Helical minibinder design against UPF0122 protein QP433_04025

Target, from Facklamia hominis (possibly one domain of the protein): MTLEKTVYMNKLLSFYQDLLTEKQQAIMRDYYEEDYSLAEISQNQGISRQGVHDHVRRSEQALLELESVLHLAQKSDQRLANYRHLESIIDRPTEASHLLKQLIQEEMNL

Starting binder: GRALRRLLRGQRRIRRRIYRALERIAELVERQTDEDEVRRIKRAIERIRRREREWDALLEEIEEALR

The site was mostly helical, comprising the target's F15 to L19 and a long stretch from V69 onward. The binder laid two helices across it. On helix 1, L4, L7 and Q11 met the target's Y16, L19 and L72, while A21, I25 and L28 covered a largely nonpolar patch around its A96, L99 and L103. Helix 2 ran from the target's loop at I90 and D91, past R79, to V69 and L70. All structures and binding effects described here were computed, and none was measured. Each variant was built on the best design so far and compared with it.

The first variant combined L4M, Q11R and I25N, and predicted affinity fell. In the starting binder, L4 had rested on the target's L19, Q11 on L72, and I25 on A96, L99 and L100. The variant could not be placed reliably, so its contacts were unknown. A polar asparagine or charged arginine may have suited these greasy surfaces poorly, but no single replacement could be blamed.

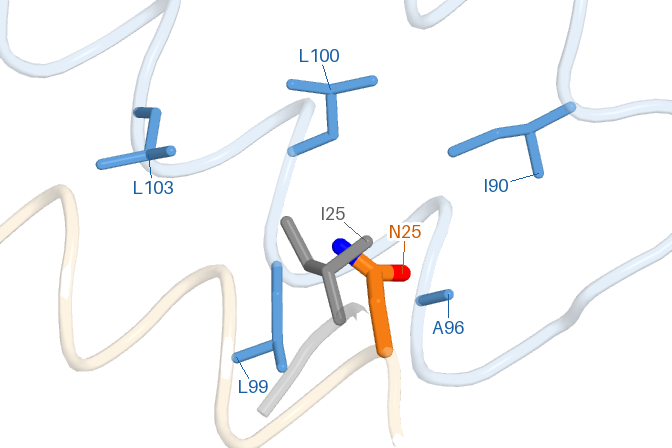
I25N near the target's A96, L99 and L100, with the variant laid onto the earlier design's pose, the old side chain gray, the new one orange and target residues blue. The close-ups each come from a single predicted structure, whose polar contacts are dashed; the text counts only contacts that most of the models share.

E52G, on helix 2, lowered predicted affinity. The glutamate had formed a salt bridge with the target's R79. Glycine offers no charge and also tends to loosen helices, and either could have contributed. No dependable pose emerged.

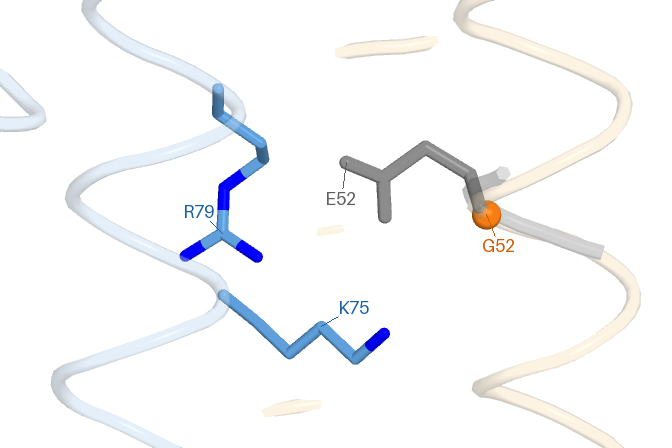
E52G beside the target's K75 and R79.

Predicted affinity also fell with E52Q, again leaving the binding geometry uncertain. Glutamine keeps the length of glutamate and sits well in a helix, but cannot make a salt bridge. This suggested that the negative charge facing the target's R79 mattered.

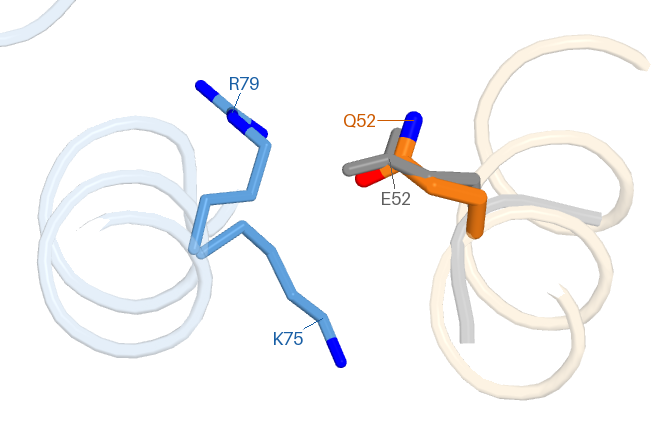
E52Q with the target's K75 and R79.

With E37D, near the start of helix 2, predicted affinity dropped. E37 had made a hydrogen bond to the backbone of the target's D91, despite lying near that residue's negative charge. Aspartate would keep the repulsion and might be too short for the bond, although the modelled complex was too uncertain to show this.

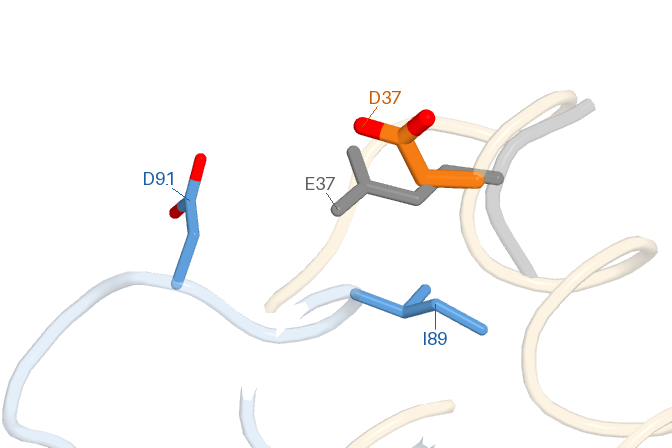
E37D next to the target's I89 and D91.

I14R, on helix 1, raised predicted affinity and was carried forward. The isoleucine had only grazed the target's R79, and the arginine put a like charge near it, which did not explain the gain. The target's acidic E106 and E107 were also in the neighbourhood, so a long, positive side chain may have found some compensation there.

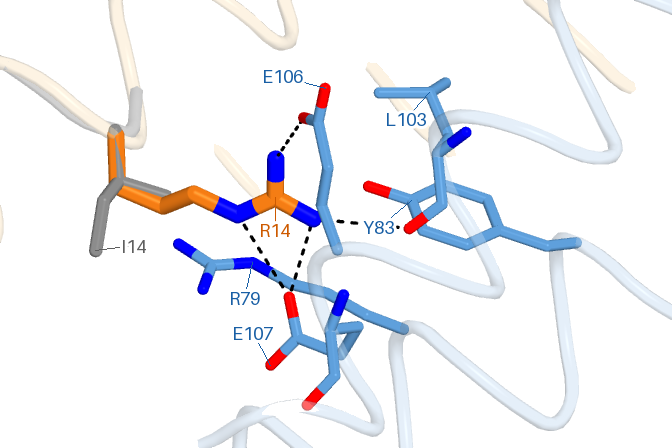
I14R among the target's R79, Y83, L103, E106 and E107.

I25A brought a large fall in predicted affinity, and the binder had no reliable placement. Alanine is nonpolar and favors helices, but is too small to reproduce the packing of isoleucine on the target's A96, L99 and L100. The patch appeared to need hydrophobic bulk, consistent with the earlier variant containing I25N.

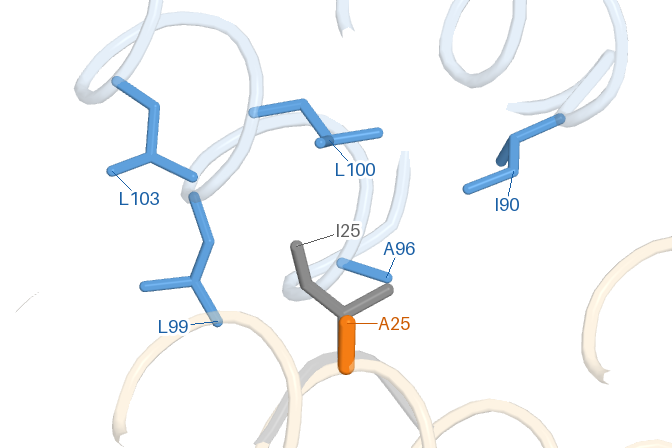
I25A facing the target's A96, L99 and L100.

The next variant, E52D, lowered predicted affinity. In the best design so far, E52 formed salt bridges with both K75 and R79 of the target. Aspartate kept the charge on a shorter side chain, and gave no trustworthy pose. Taken together, the replacements at this position implied that both the charge and the reach of glutamate were needed.

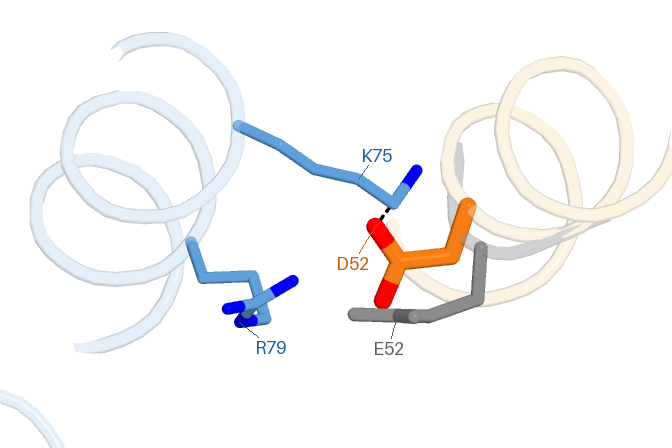
E52D near the target's K75 and R79.

Predicted affinity fell sharply with I18W. The isoleucine, midway along helix 1, had packed against the target's R79. A rigid indole may have been too big for that space, but with the pose unresolved, crowding remained an inference.

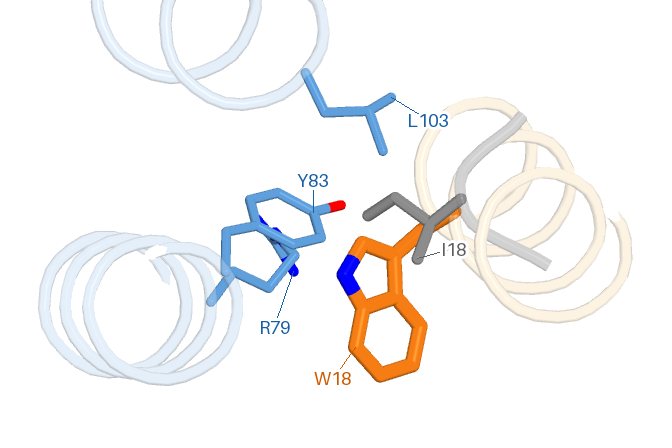
I18W with the target's R79, Y83 and L103.

L58Y, late in helix 2, produced a large rise in predicted affinity and was kept. Leucine had made only glancing contact with the target's H71. Tyrosine packed against that histidine and formed a hydrogen bond to the backbone of V69. Its long ring and terminal hydroxyl seemed well matched to a spot where a target helix ends and backbone groups can be exposed.

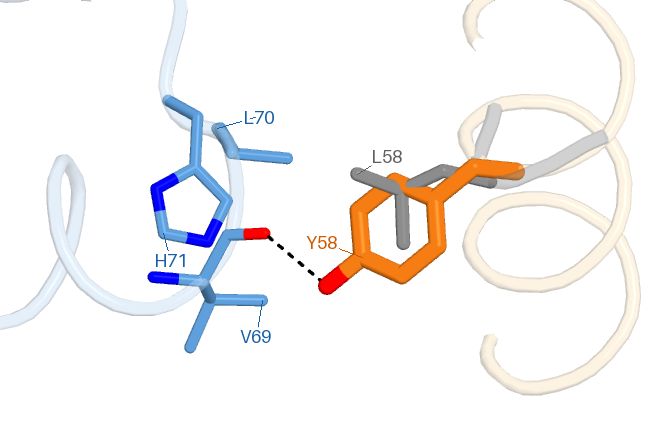
L58Y beside the target's V69, L70 and H71.

W55N left predicted affinity about level and was not adopted. The tryptophan on helix 2 had packed on the target's L72 and K75, whereas asparagine reached only K75. Meanwhile the binder's L59 settled onto L72 and its I25 onto A96, perhaps offsetting the lost ring.

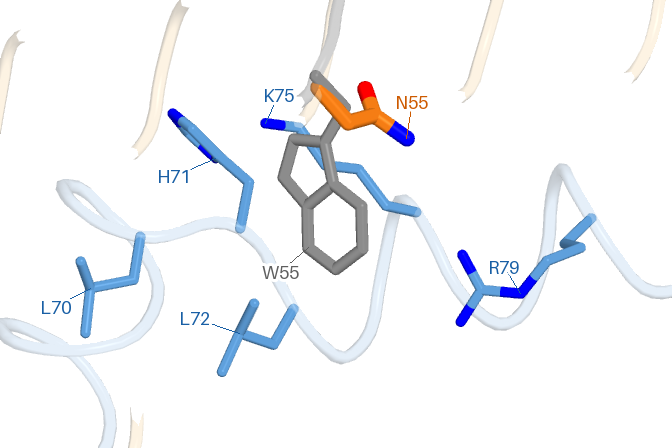
W55N near the target's H71, L72 and K75.

On helix 1, L22A cut predicted affinity steeply. Leucine had packed on the target's L103, and alanine made no lasting contact. Helix 2 also changed its contacts, with I41 gaining the target's L86 and I48 losing N82. L22 may therefore have both covered hydrophobic surface and helped to seat the two helices.

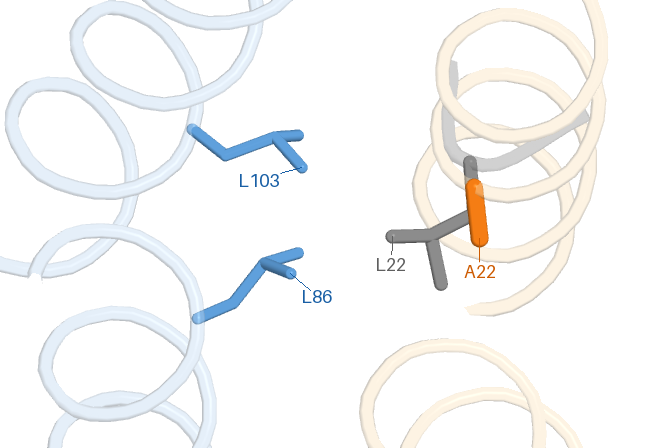
L22A facing the target's L86 and L103.

Predicted affinity declined with Y58I. Isoleucine lost both the hydrogen bond to the target's V69 backbone and the packing on H71, and a new contact between the binder's I25 and the target's A96 did not make up for them. Like the original leucine, it was probably too short, and it had no hydroxyl to offer.

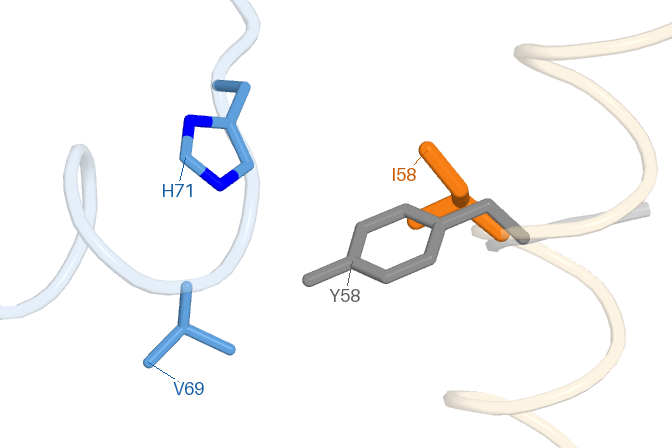
Y58I with the target's V69 and H71.

L59I made little difference to predicted affinity, so leucine stayed. It had brushed the target's L70 and L72, and isoleucine brushed only L70, while the binder's R51 picked up a backbone hydrogen bond with the target's K75. Such marginal packing apparently tolerated either shape.

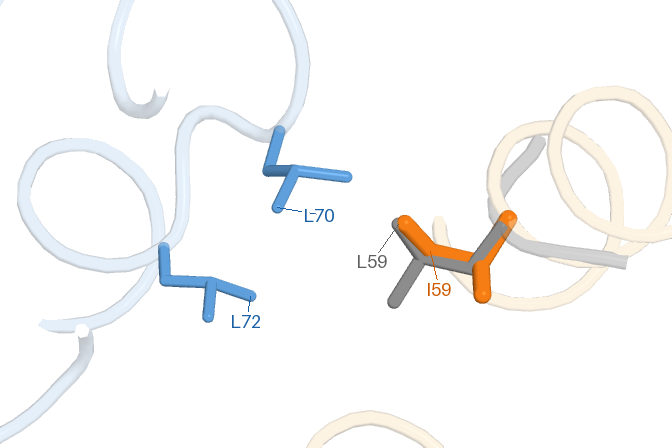
L59I next to the target's L70 and L72.

Q32E, T33F and I48Y were made together, and predicted affinity rose. At the end of helix 1, Q32 had scarcely met the target's R92 and T94. E32 packed on T94 and made hydrogen bonds to it, to R92 through a backbone group, and to the backbone of E95 and A96. A carboxylate suits the free amides at the start of a helix, which may have outweighed the nearby negative charge of E95. In the binder's loop, T33 had only skimmed the target's R92, whereas F33 lay against I90, R92 and T94.

On helix 2, I48 had packed on the target's N82 and Y83, and Y48 instead packed on N82 and L86 and formed a hydrogen bond with H85. Elsewhere, the binder's V29 gained contact with I90 and its W55 lost L72. All three replacements were carried forward, though their separate contributions were unknown.

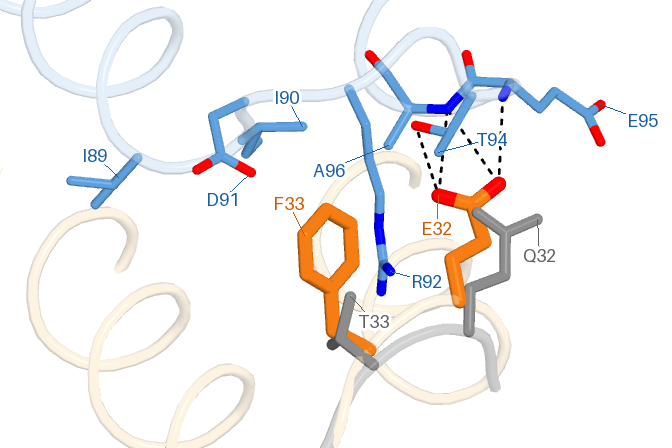
Q32E and T33F along the target's I89 to A96.

With D56H, predicted affinity held roughly steady, and the replacement was dropped. Neither side chain at this helix 2 position touched the target consistently. The binder's W55 regained the target's L72 and its E52 lost packing on R79, with no evident net effect.

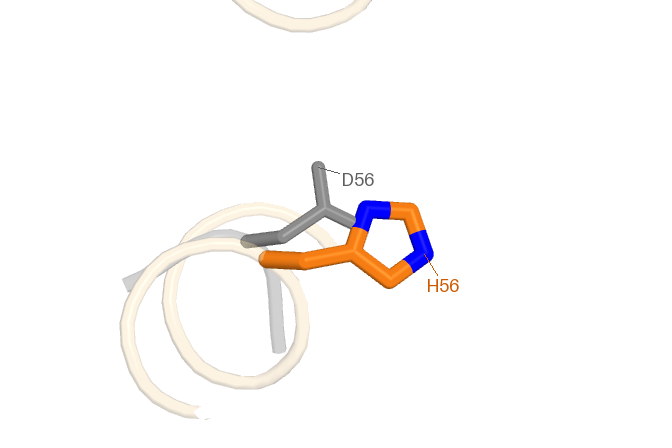
D56H, with no target residue close enough to be drawn.

E23Q likewise left predicted affinity essentially unchanged and was not kept. This helix 1 position had no stable contact with the target before or after, which probably explained why removing its charge mattered so little.

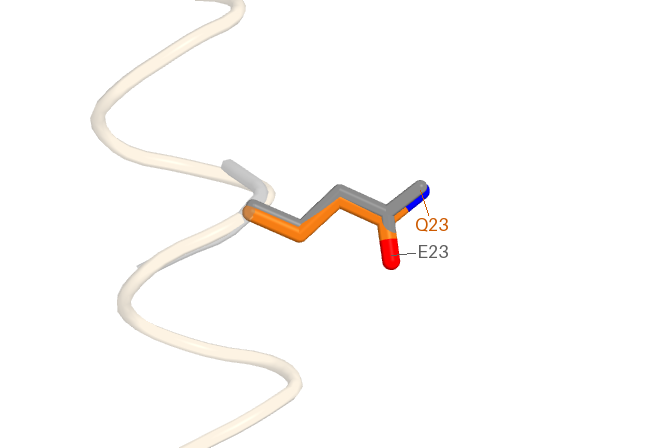
E23Q, with no target residue within drawing range.

Predicted affinity rose with R15I, which was retained. The arginine on helix 1 had put a positive charge near the target's R79, whereas the neutral isoleucine touched it only lightly. The binder's L7 also gained packing on the target's L19, and its R14 on L110. Relief of repulsion was a plausible cause, perhaps allowing the helix to sit more snugly.

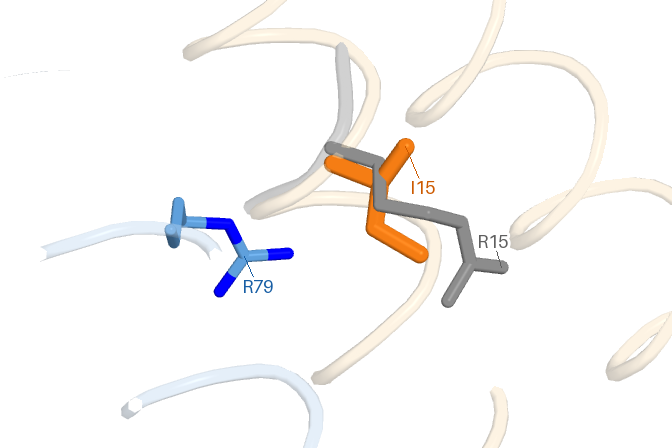
R15I beside the target's R79.

The best design overall carried I14R, R15I, Q32E, T33F, I48Y and L58Y. Its predicted affinity was far above that of the starting binder, and its interface was modelled with confidence. R14 was still near the target's R79, but in this model it formed a salt bridge with E107.

Final binder: GRALRRLLRGQRRRIRRIYRALERIAELVEREFDEDEVRRIKRAIERYRRREREWDAYLEEIEEALR

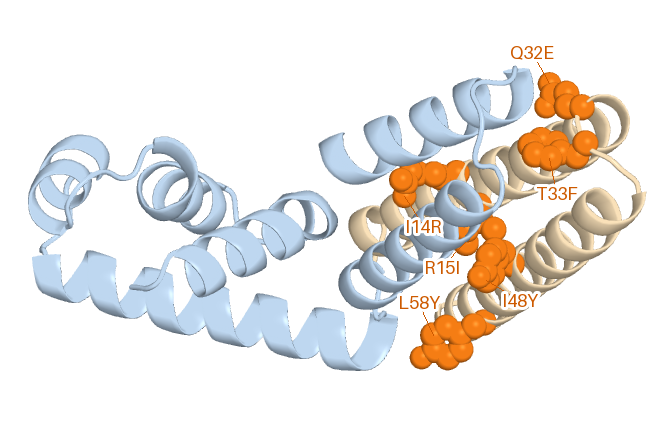
The whole final complex, with the target pale blue, the binder pale orange and the side chains that differ from the start as orange spheres.

For this target, the predictions favored substantial aliphatic side chains on helix 1, with leucine at binder position 22 and isoleucine at 25 toward the target's L99, L100 and L103, and isoleucine at 18 against R79. They favored glutamate at 52 for the target's K75 and R79, glutamate over aspartate at 37, and tyrosine at 58 to reach the V69 backbone. Charge near R79 depended on position: arginine was preferred at 14, within reach of the target's E107, and neutral isoleucine at 15. E32, F33 and Y48 were favored as a set, covering the target's N82 to A96. Binder positions 23, 55, 56 and 59 tolerated the replacements tried. The predictions argued against alanine at 22 or 25, tryptophan at 18, shorter acids at 37 or 52, loss of the charge at 52, and aliphatic side chains at 58.